# Side-chain replacements in a minibinder against a plasmid stabilization system protein

The target was a bacterial plasmid stabilization system protein.

Target sequence: MKIVLSNRAIDALTNSPPSTQRAFEKQLRFLAHNLHHPSLRAKKYRETEELWQARVNRNWRFYFKIVGDAYIITDVIAHPK

Starting minibinder: QLRARYTFEVERENGIVRVRVFDEDGNLVAEEEAPESSAMITFYDSNGEPFAVFFPEDGMTAIAVRDDQ

Predicted complex (target, then binder):
């Protein structure tokens, strides 16, 4: 599976802490090999939009769609404190 | 469909990683350098919009998808 990011997701990652950026890279490697990797905690978030949610770390989540052979990362969002 | 429309050249020297990004015609469209300890490098186009990222630790690249597909 191929991984592609939206401009918005890149902006959010750029502004996130380095620890979150490193955690996100690790999660992307899991996603590329196994959507069901337990660390991802991936689940459908909105069925009608075919949107998925997965975990970056304790404080961050990311959202994606599956289109053909690609995961399209639409958002990376900090959890409200 | 979006494929590798960009080529990434990565050089590592003296604890610095330099990444050059070329378009499919071979033109240099972006270049950044950072400490190898950096978590992520972001690349911007001439409009100031991010279009790619590089993760120095594992050498992973990811590119942006335009909403024209």
């Amino acid at each position: 599976m191929k991984i592609v990011l939206s401009n918005r997701a890149i902006d959010a990652l750029t502004n996130s802490p380095p620890s979150t950026q490193r955690a996100f890279e690790k999660q992307l490697r899991f996603l590329a090999h196994n959507l069901h990797h337990p660390s991802l905690r991936a689940k459908k978030y909105r069925e009608t939009e075919e949107l998925w949610q997965a975990r970056v770390n304790r404080n961050w989540r990311f959202y994606f769609k599956i289109v053909g052979d690609a995961y399209i990362i639409t958002d990376v969002i900090a959890h409200p404190k | 469909q979006l494929r590798a429309r960009y080529t990434f050249e990565v050089e590592r020297e003296n604890g610095i990683v330099r990444v050059r990004v070329f378009d499919e015609d071979g033109n240099l469209v972006a270049e950044e350098e950072a400490p190898e300890s950096s978590a992520m490098i972001t690349f911007y186009d001439s409009n100031g919009e991010p279009f790619a990222v590089f993760f120095p630790e594992d050498g992973m690249t990811a590119i942006a998808v335009r909403d024209d597909q």

All structures and binding effects described here were predicted by computation, and none was measured.

## 1. F55L

F55, on the binder's fifth strand, rested against target E25. F55L probably gave a worse binder than the parent (the best design so far, here the starting sequence). The variant could not be placed reliably on the target, which suggested that leucine was a poor substitute for the broad aromatic ring.

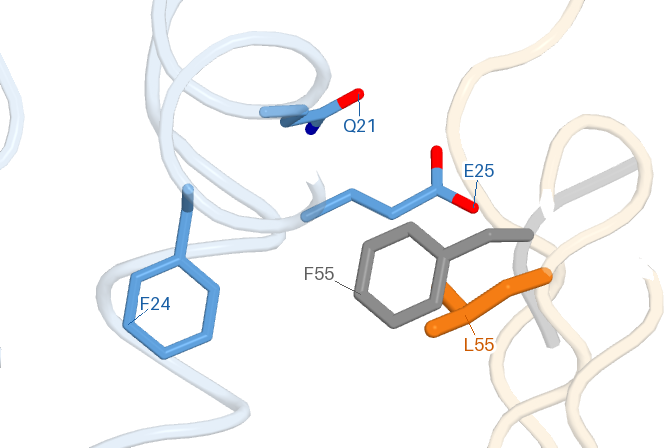
F55L laid onto the parent's pose, with the old side chain gray, the new one orange, and target Q21, F24 and E25 blue. Dashes in these pictures mark polar contacts in a single prediction; the text follows the consensus of the predictions, so the two can differ.

## 2. G15D

The binder's loop residue G15 made no persistent contact with the target. With G15D in place, predicted binding appeared to match that of the parent, which was retained. The aspartate also found no partner, probably because it lay too far from the interface.

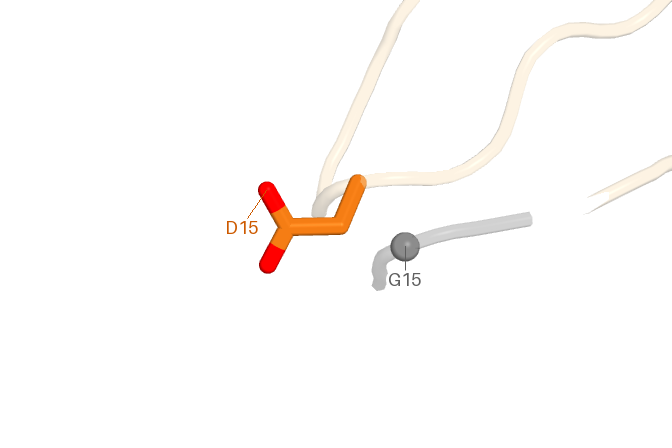
G15D, with no target residue near enough to be drawn.

## 3. M60F

M60F was examined on the binder's sixth strand, where methionine lay against E25, L28 and R29 of a target helix. Modelled binding was essentially unaffected, and methionine stayed. Phenylalanine kept target L28 and exchanged E25 and R29 for I3, so the gains and losses may have cancelled.

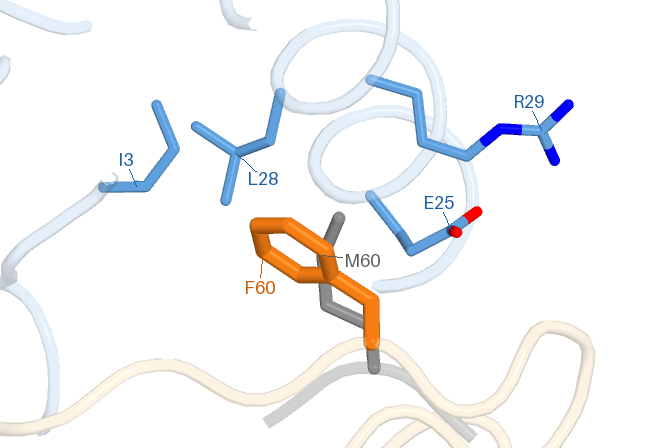
M60F beside target I3, E25, L28 and R29.

## 4. M40H

M40H was evaluated at a binder loop position that touched target L13, T14 and Q21. This variant was predicted to bind more weakly than the parent. No dependable complex emerged, perhaps because a rigid, polar ring could not follow the surface as flexible methionine had.

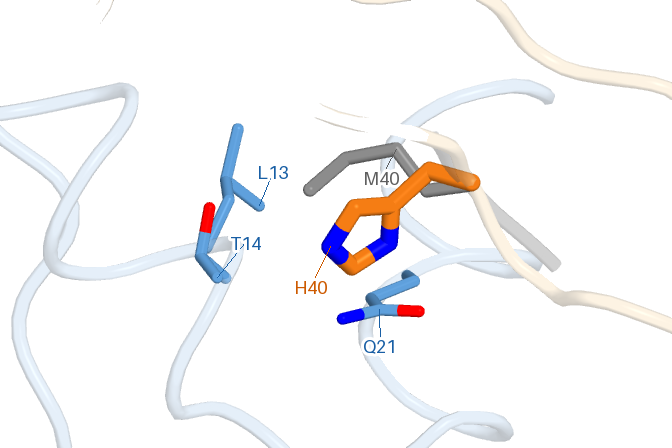
M40H laid onto the parent's pose, near target L13, T14 and Q21.

## 5. A39D

A39, in the same binder loop, nestled against target P18, Q21 and R22. There was reason to expect that A39D made binding weaker. The variant's placement was uncertain. Despite the nearby arginine, the site may have been too tight for a charged group that needs water around it.

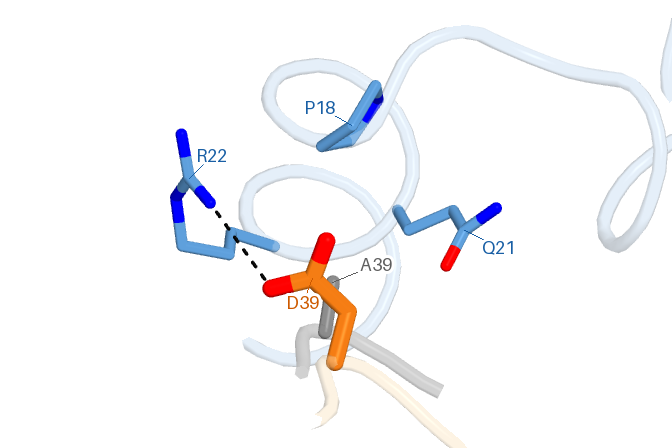
A39D beside target P18, Q21 and R22.

## 6. R3Y

R3, near the binder's amino terminus, had no lasting contact with the target. R3Y probably gave a far better binder, and this variant became the parent. Tyrosine lay against K2 and V4 of a target strand, and its ring plausibly extended the interface by covering the valine and the hydrocarbon part of the lysine.

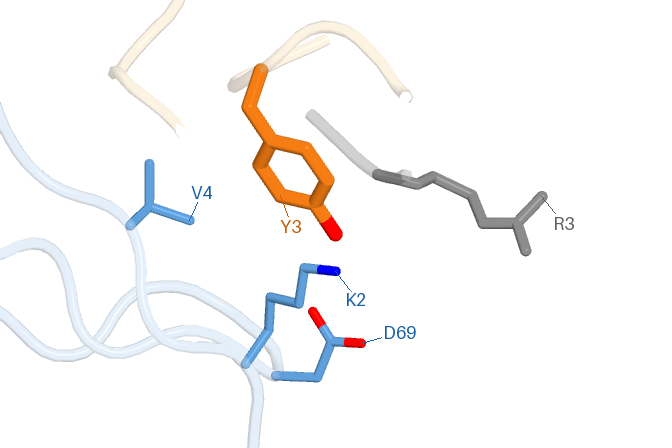
R3Y near target K2, V4 and D69, with the old binder laid onto the new pose.

## 7. T42I

T42, on the binder's fourth strand, formed a hydrogen bond with target T14. With T42I in place, the binder was predicted to fall far short of the parent. Isoleucine touched target I10 instead. Binder V53, F55 and A62 gained contacts with target L5, L28 and I3, respectively, while binder A39 left target P18. The added packing apparently could not offset the missing hydroxyl or the accompanying shifts.

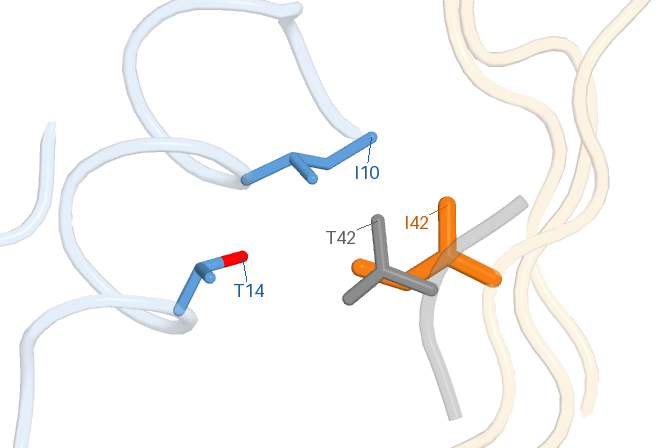
T42I beside target I10 and T14.

## 8. P50Y

P50Y was examined in a binder loop, where proline sat against N7 and I10 of a target helix. Computed binding was greatly diminished, and no trustworthy pose was found. Proline restricts the backbone, so its replacement may have loosened a loop shape suited to this helix.

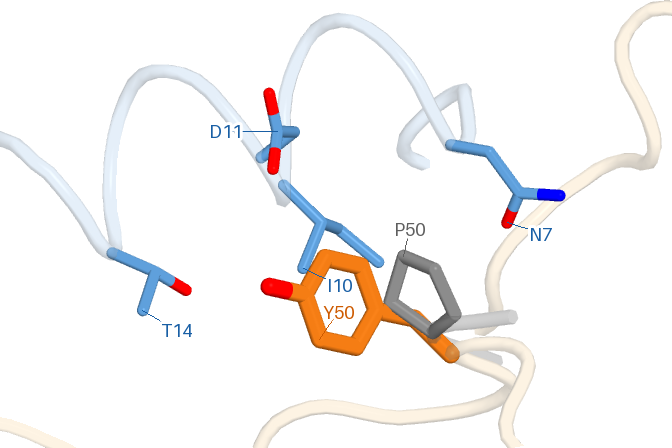
P50Y beside target N7, I10, D11 and T14.

## 9. T42V

T42V was evaluated at the binder threonine that bonded to target T14. The variant was predicted to bind far more weakly than the parent. Valine touched target I10, and binder V53 and A62 reached target L5, but binder S37 and A39 lost their contacts with target R22. Because valine is about the size of threonine, the absent hydroxyl seemed a likelier cause than bulk for both replacements here.

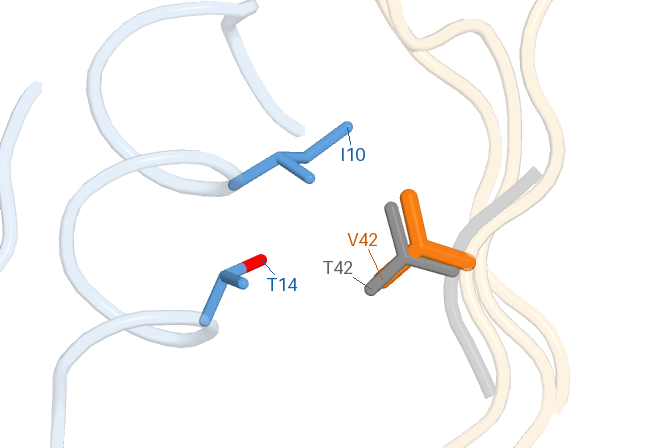
T42V beside target I10 and T14.

## 10. F51H

F51, on the binder's fifth strand, only grazed target I10. F51H was expected to make binding much weaker, and the variant had no well-defined position on the target. So slight a contact did not explain the result, although the phenylalanine may have supported the binder's own fold.

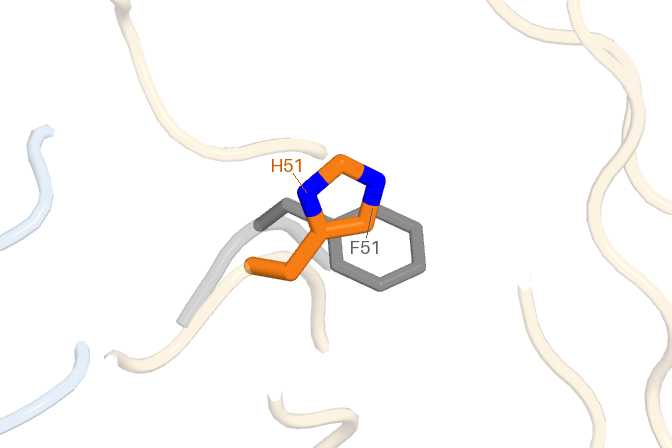
F51H, with no target residue close enough to be shown.

## 11. D67Y

D67, in the binder's tail, did not consistently touch the target. D67Y probably gave a worse binder. Tyrosine reached target S6 and I72, while binder L2 lost its contact with I72. The ring may therefore have displaced a more useful interaction.

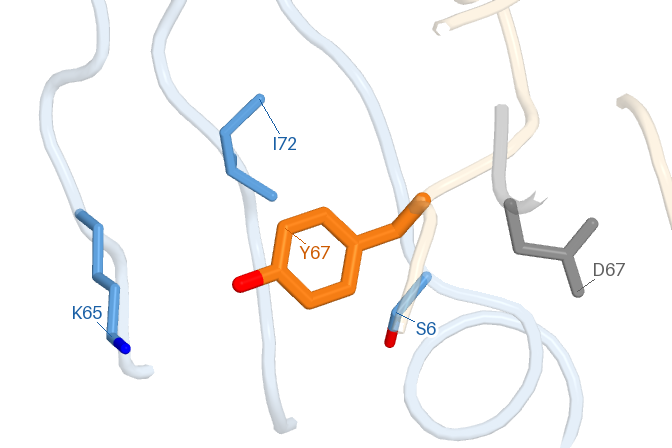
D67Y near target S6, K65 and I72, with the old binder laid onto the new pose.

## 12. I63V

I63, on the binder's sixth strand, shared a backbone hydrogen bond with target L5. With I63V in place, the modelled binder appeared to outbind the parent, and the replacement was carried forward alongside R3Y. The bond persisted, and binder A62 gained contact with target L5. A shorter side chain, still branched and suited to a strand, may have let the two strands settle closer together.

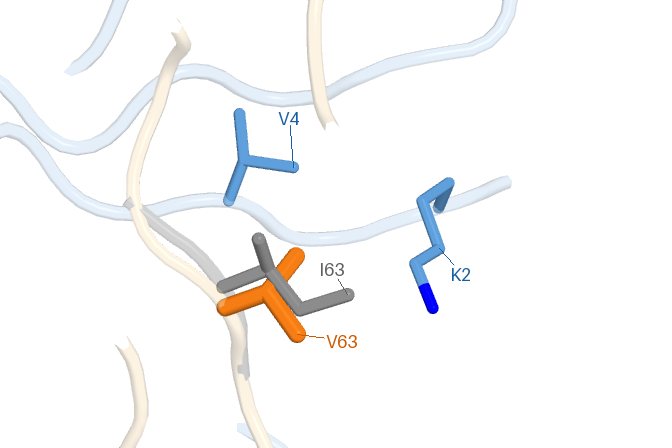
I63V beside target K2 and V4.

## 13. A64Y

A64Y was examined at the neighbouring binder position, which brushed target L5, N7 and I10. Predicted binding was sharply diminished. Tyrosine only skimmed target I3, V4 and L5. Binder E49 lost its hydrogen bond to target N7, and binder M60 its packing against target E25 and R29, suggesting that the large ring pushed the surfaces out of alignment.

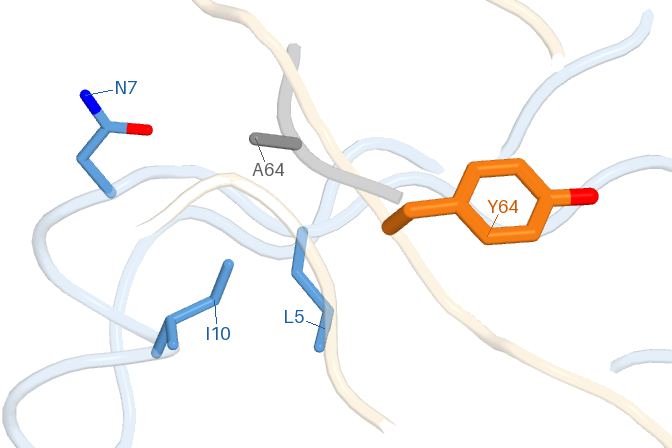
A64Y beside target L5, N7 and I10.

## 14. F55L

F55L was evaluated again in the R3Y/I63V parent, where the binder's phenylalanine touched target F24 and E25. The variant was computed to bind far more weakly, and once more its pose was unresolved. A loss in both backgrounds pointed to a need for the ring's size or flat shape.

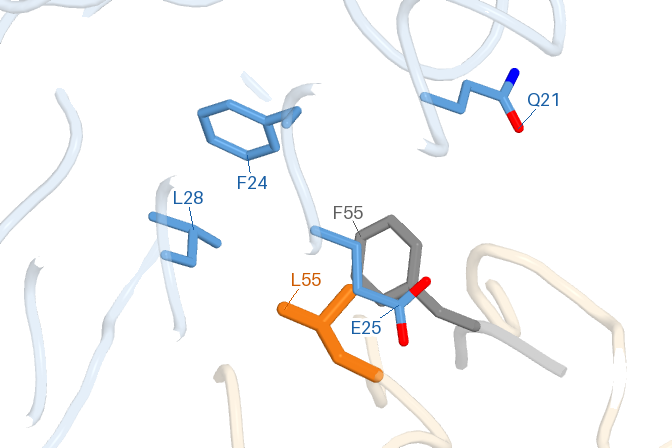
F55L beside target Q21, F24, E25 and L28.

## 15. Y3D

Binder Y3 covered target K2 and V4. There was reason to expect that Y3D made binding much weaker. Aspartate made no stable contact, even with the lysine, and binder L2 and A62 parted from target I72 and L5, respectively. Since neither arginine nor aspartate engaged this patch, it seemed to reward packing more than charge.

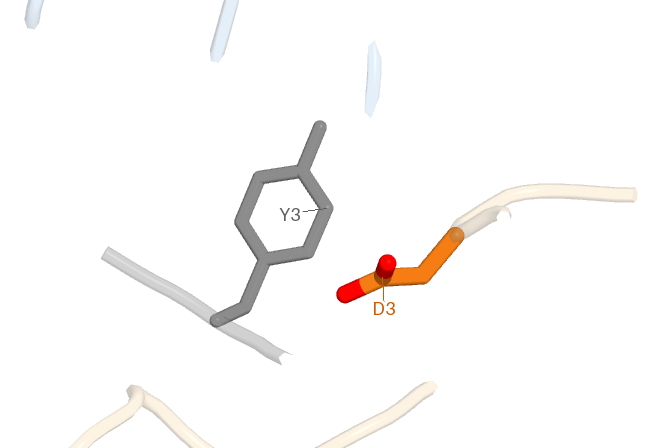
Y3D, with the old binder laid onto the new pose and no target residue near enough to be drawn.

## 16. P50V

Binder P50 still leaned on target N7 and I10. P50V probably gave a far worse binder, for which no reliable arrangement was obtained. As both compact valine and bulky tyrosine fared badly, proline's backbone constraint was the likely requirement.

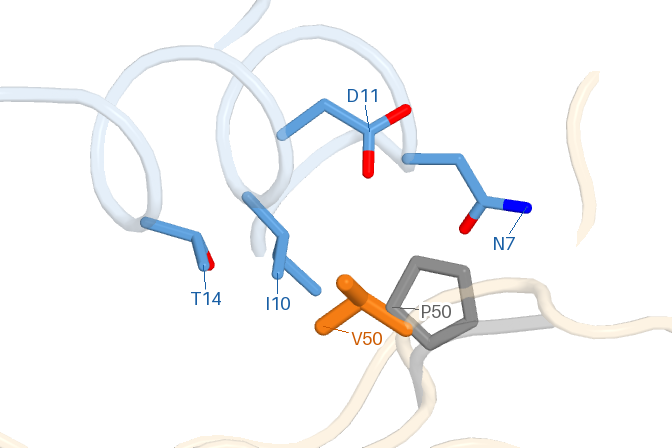
P50V laid onto the parent's pose, near target N7, I10, D11 and T14.

## 17. D58Y

The binder's loop residue D58 touched target E25 and R29, forming a salt bridge with R29 and a backbone hydrogen bond to E25, whose negative charge lay close to its own. With D58Y in place, the variant was predicted to outbind the parent, which it then replaced.

Tyrosine kept the backbone bond and spread across target E25, K26 and R29. Binder Y3 gained a hydrogen bond to target D69, and binder V53 and F55 reached target L5 and L28, respectively. Binder L2 left target I72, and the hydrogen bonds from binder T42 and E49 to target T14 and N7 disappeared. Broader packing and reduced repulsion plausibly outweighed these losses and that of the salt bridge. The value of binder T42 thus may not have rested on its bond to the target alone.

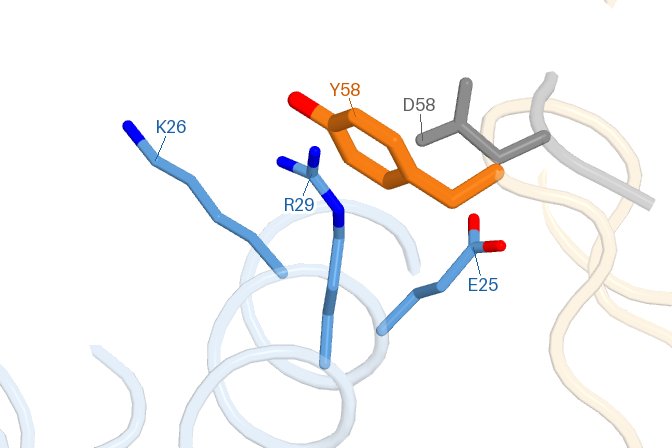
D58Y beside target E25, K26 and R29.

## 18. E49T

E49T was examined at a binder loop position that now made only marginal contact with target N7. Predicted binding was about the same, and the parent was kept. Threonine touched that asparagine just as lightly, so there was probably little to gain or lose.

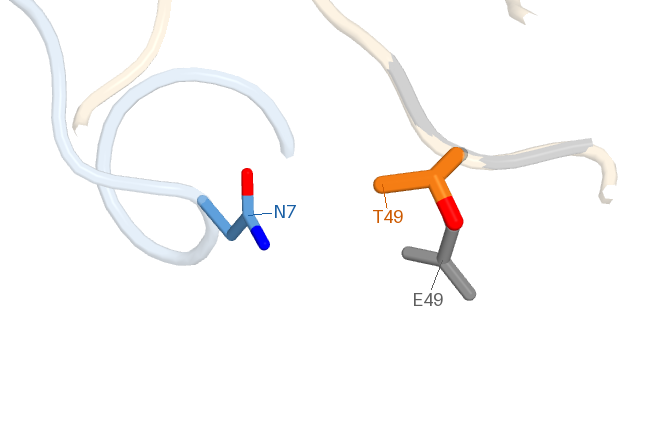
E49T beside target N7.

## 19. A64P

A64P was evaluated where the binder's alanine lightly touched target V4, L5, N7 and I10. This variant was predicted to bind far more weakly than the parent. Proline pressed against target I10, but binder M40, V53 and V63 lost packing against target T14, L5 and V4, respectively. Its constrained backbone may have distorted the strand that paired with the target.

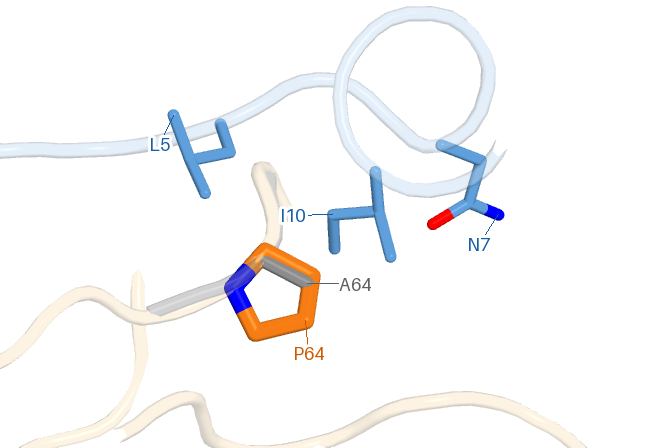
A64P beside target L5, N7 and I10.

## The resulting design and the target's preferences

The best design carried R3Y/I63V/D58Y. It was predicted to bind far better than the starting sequence, with a confidently modelled interface.

Final sequence: QLYARYTFEVERENGIVRVRVFDEDGNLVAEEEAPESSAMITFYDSNGEPFAVFFPEYGMTAVAVRDDQ

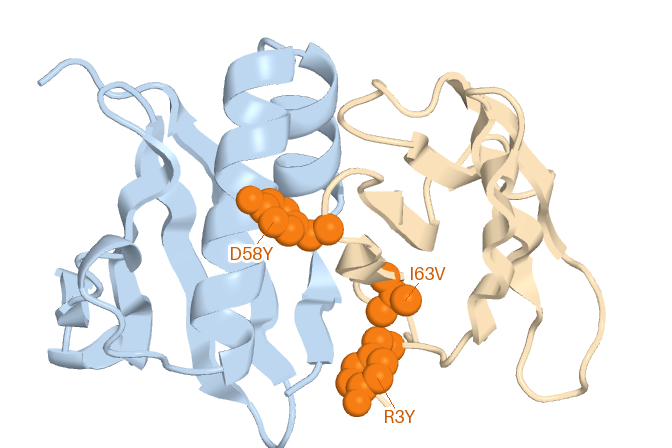
The whole final complex, with the target pale blue, the binder pale orange, and side chains that differ from the start as orange spheres.

The predictions favored a binder that paired its backbone with the target's strand, through V63 and V65 against target I3 to L5. Along this edge, they preferred valine to isoleucine at binder position 63, a small alanine at 64, and a tyrosine at 3 to cover target K2 and V4.

Against the target helix spanning P18 to R29, they favored alanine at binder position 39, aromatic rings at 55 and 58, and a hydrophobic residue at 60, either methionine or phenylalanine. Around target N7 to T14, they favored flexible methionine at binder position 40, hydroxyl-bearing threonine at 42, proline at 50 and phenylalanine at 51.

The replacements at binder positions 15 and 49 made little predicted difference. The choices to avoid were charged residues at 3, aspartate at 39 or 58, histidine at 40 or 51, purely aliphatic residues at 42, loss of the proline at 50, leucine at 55, tyrosine or proline at 64, and tyrosine at 67.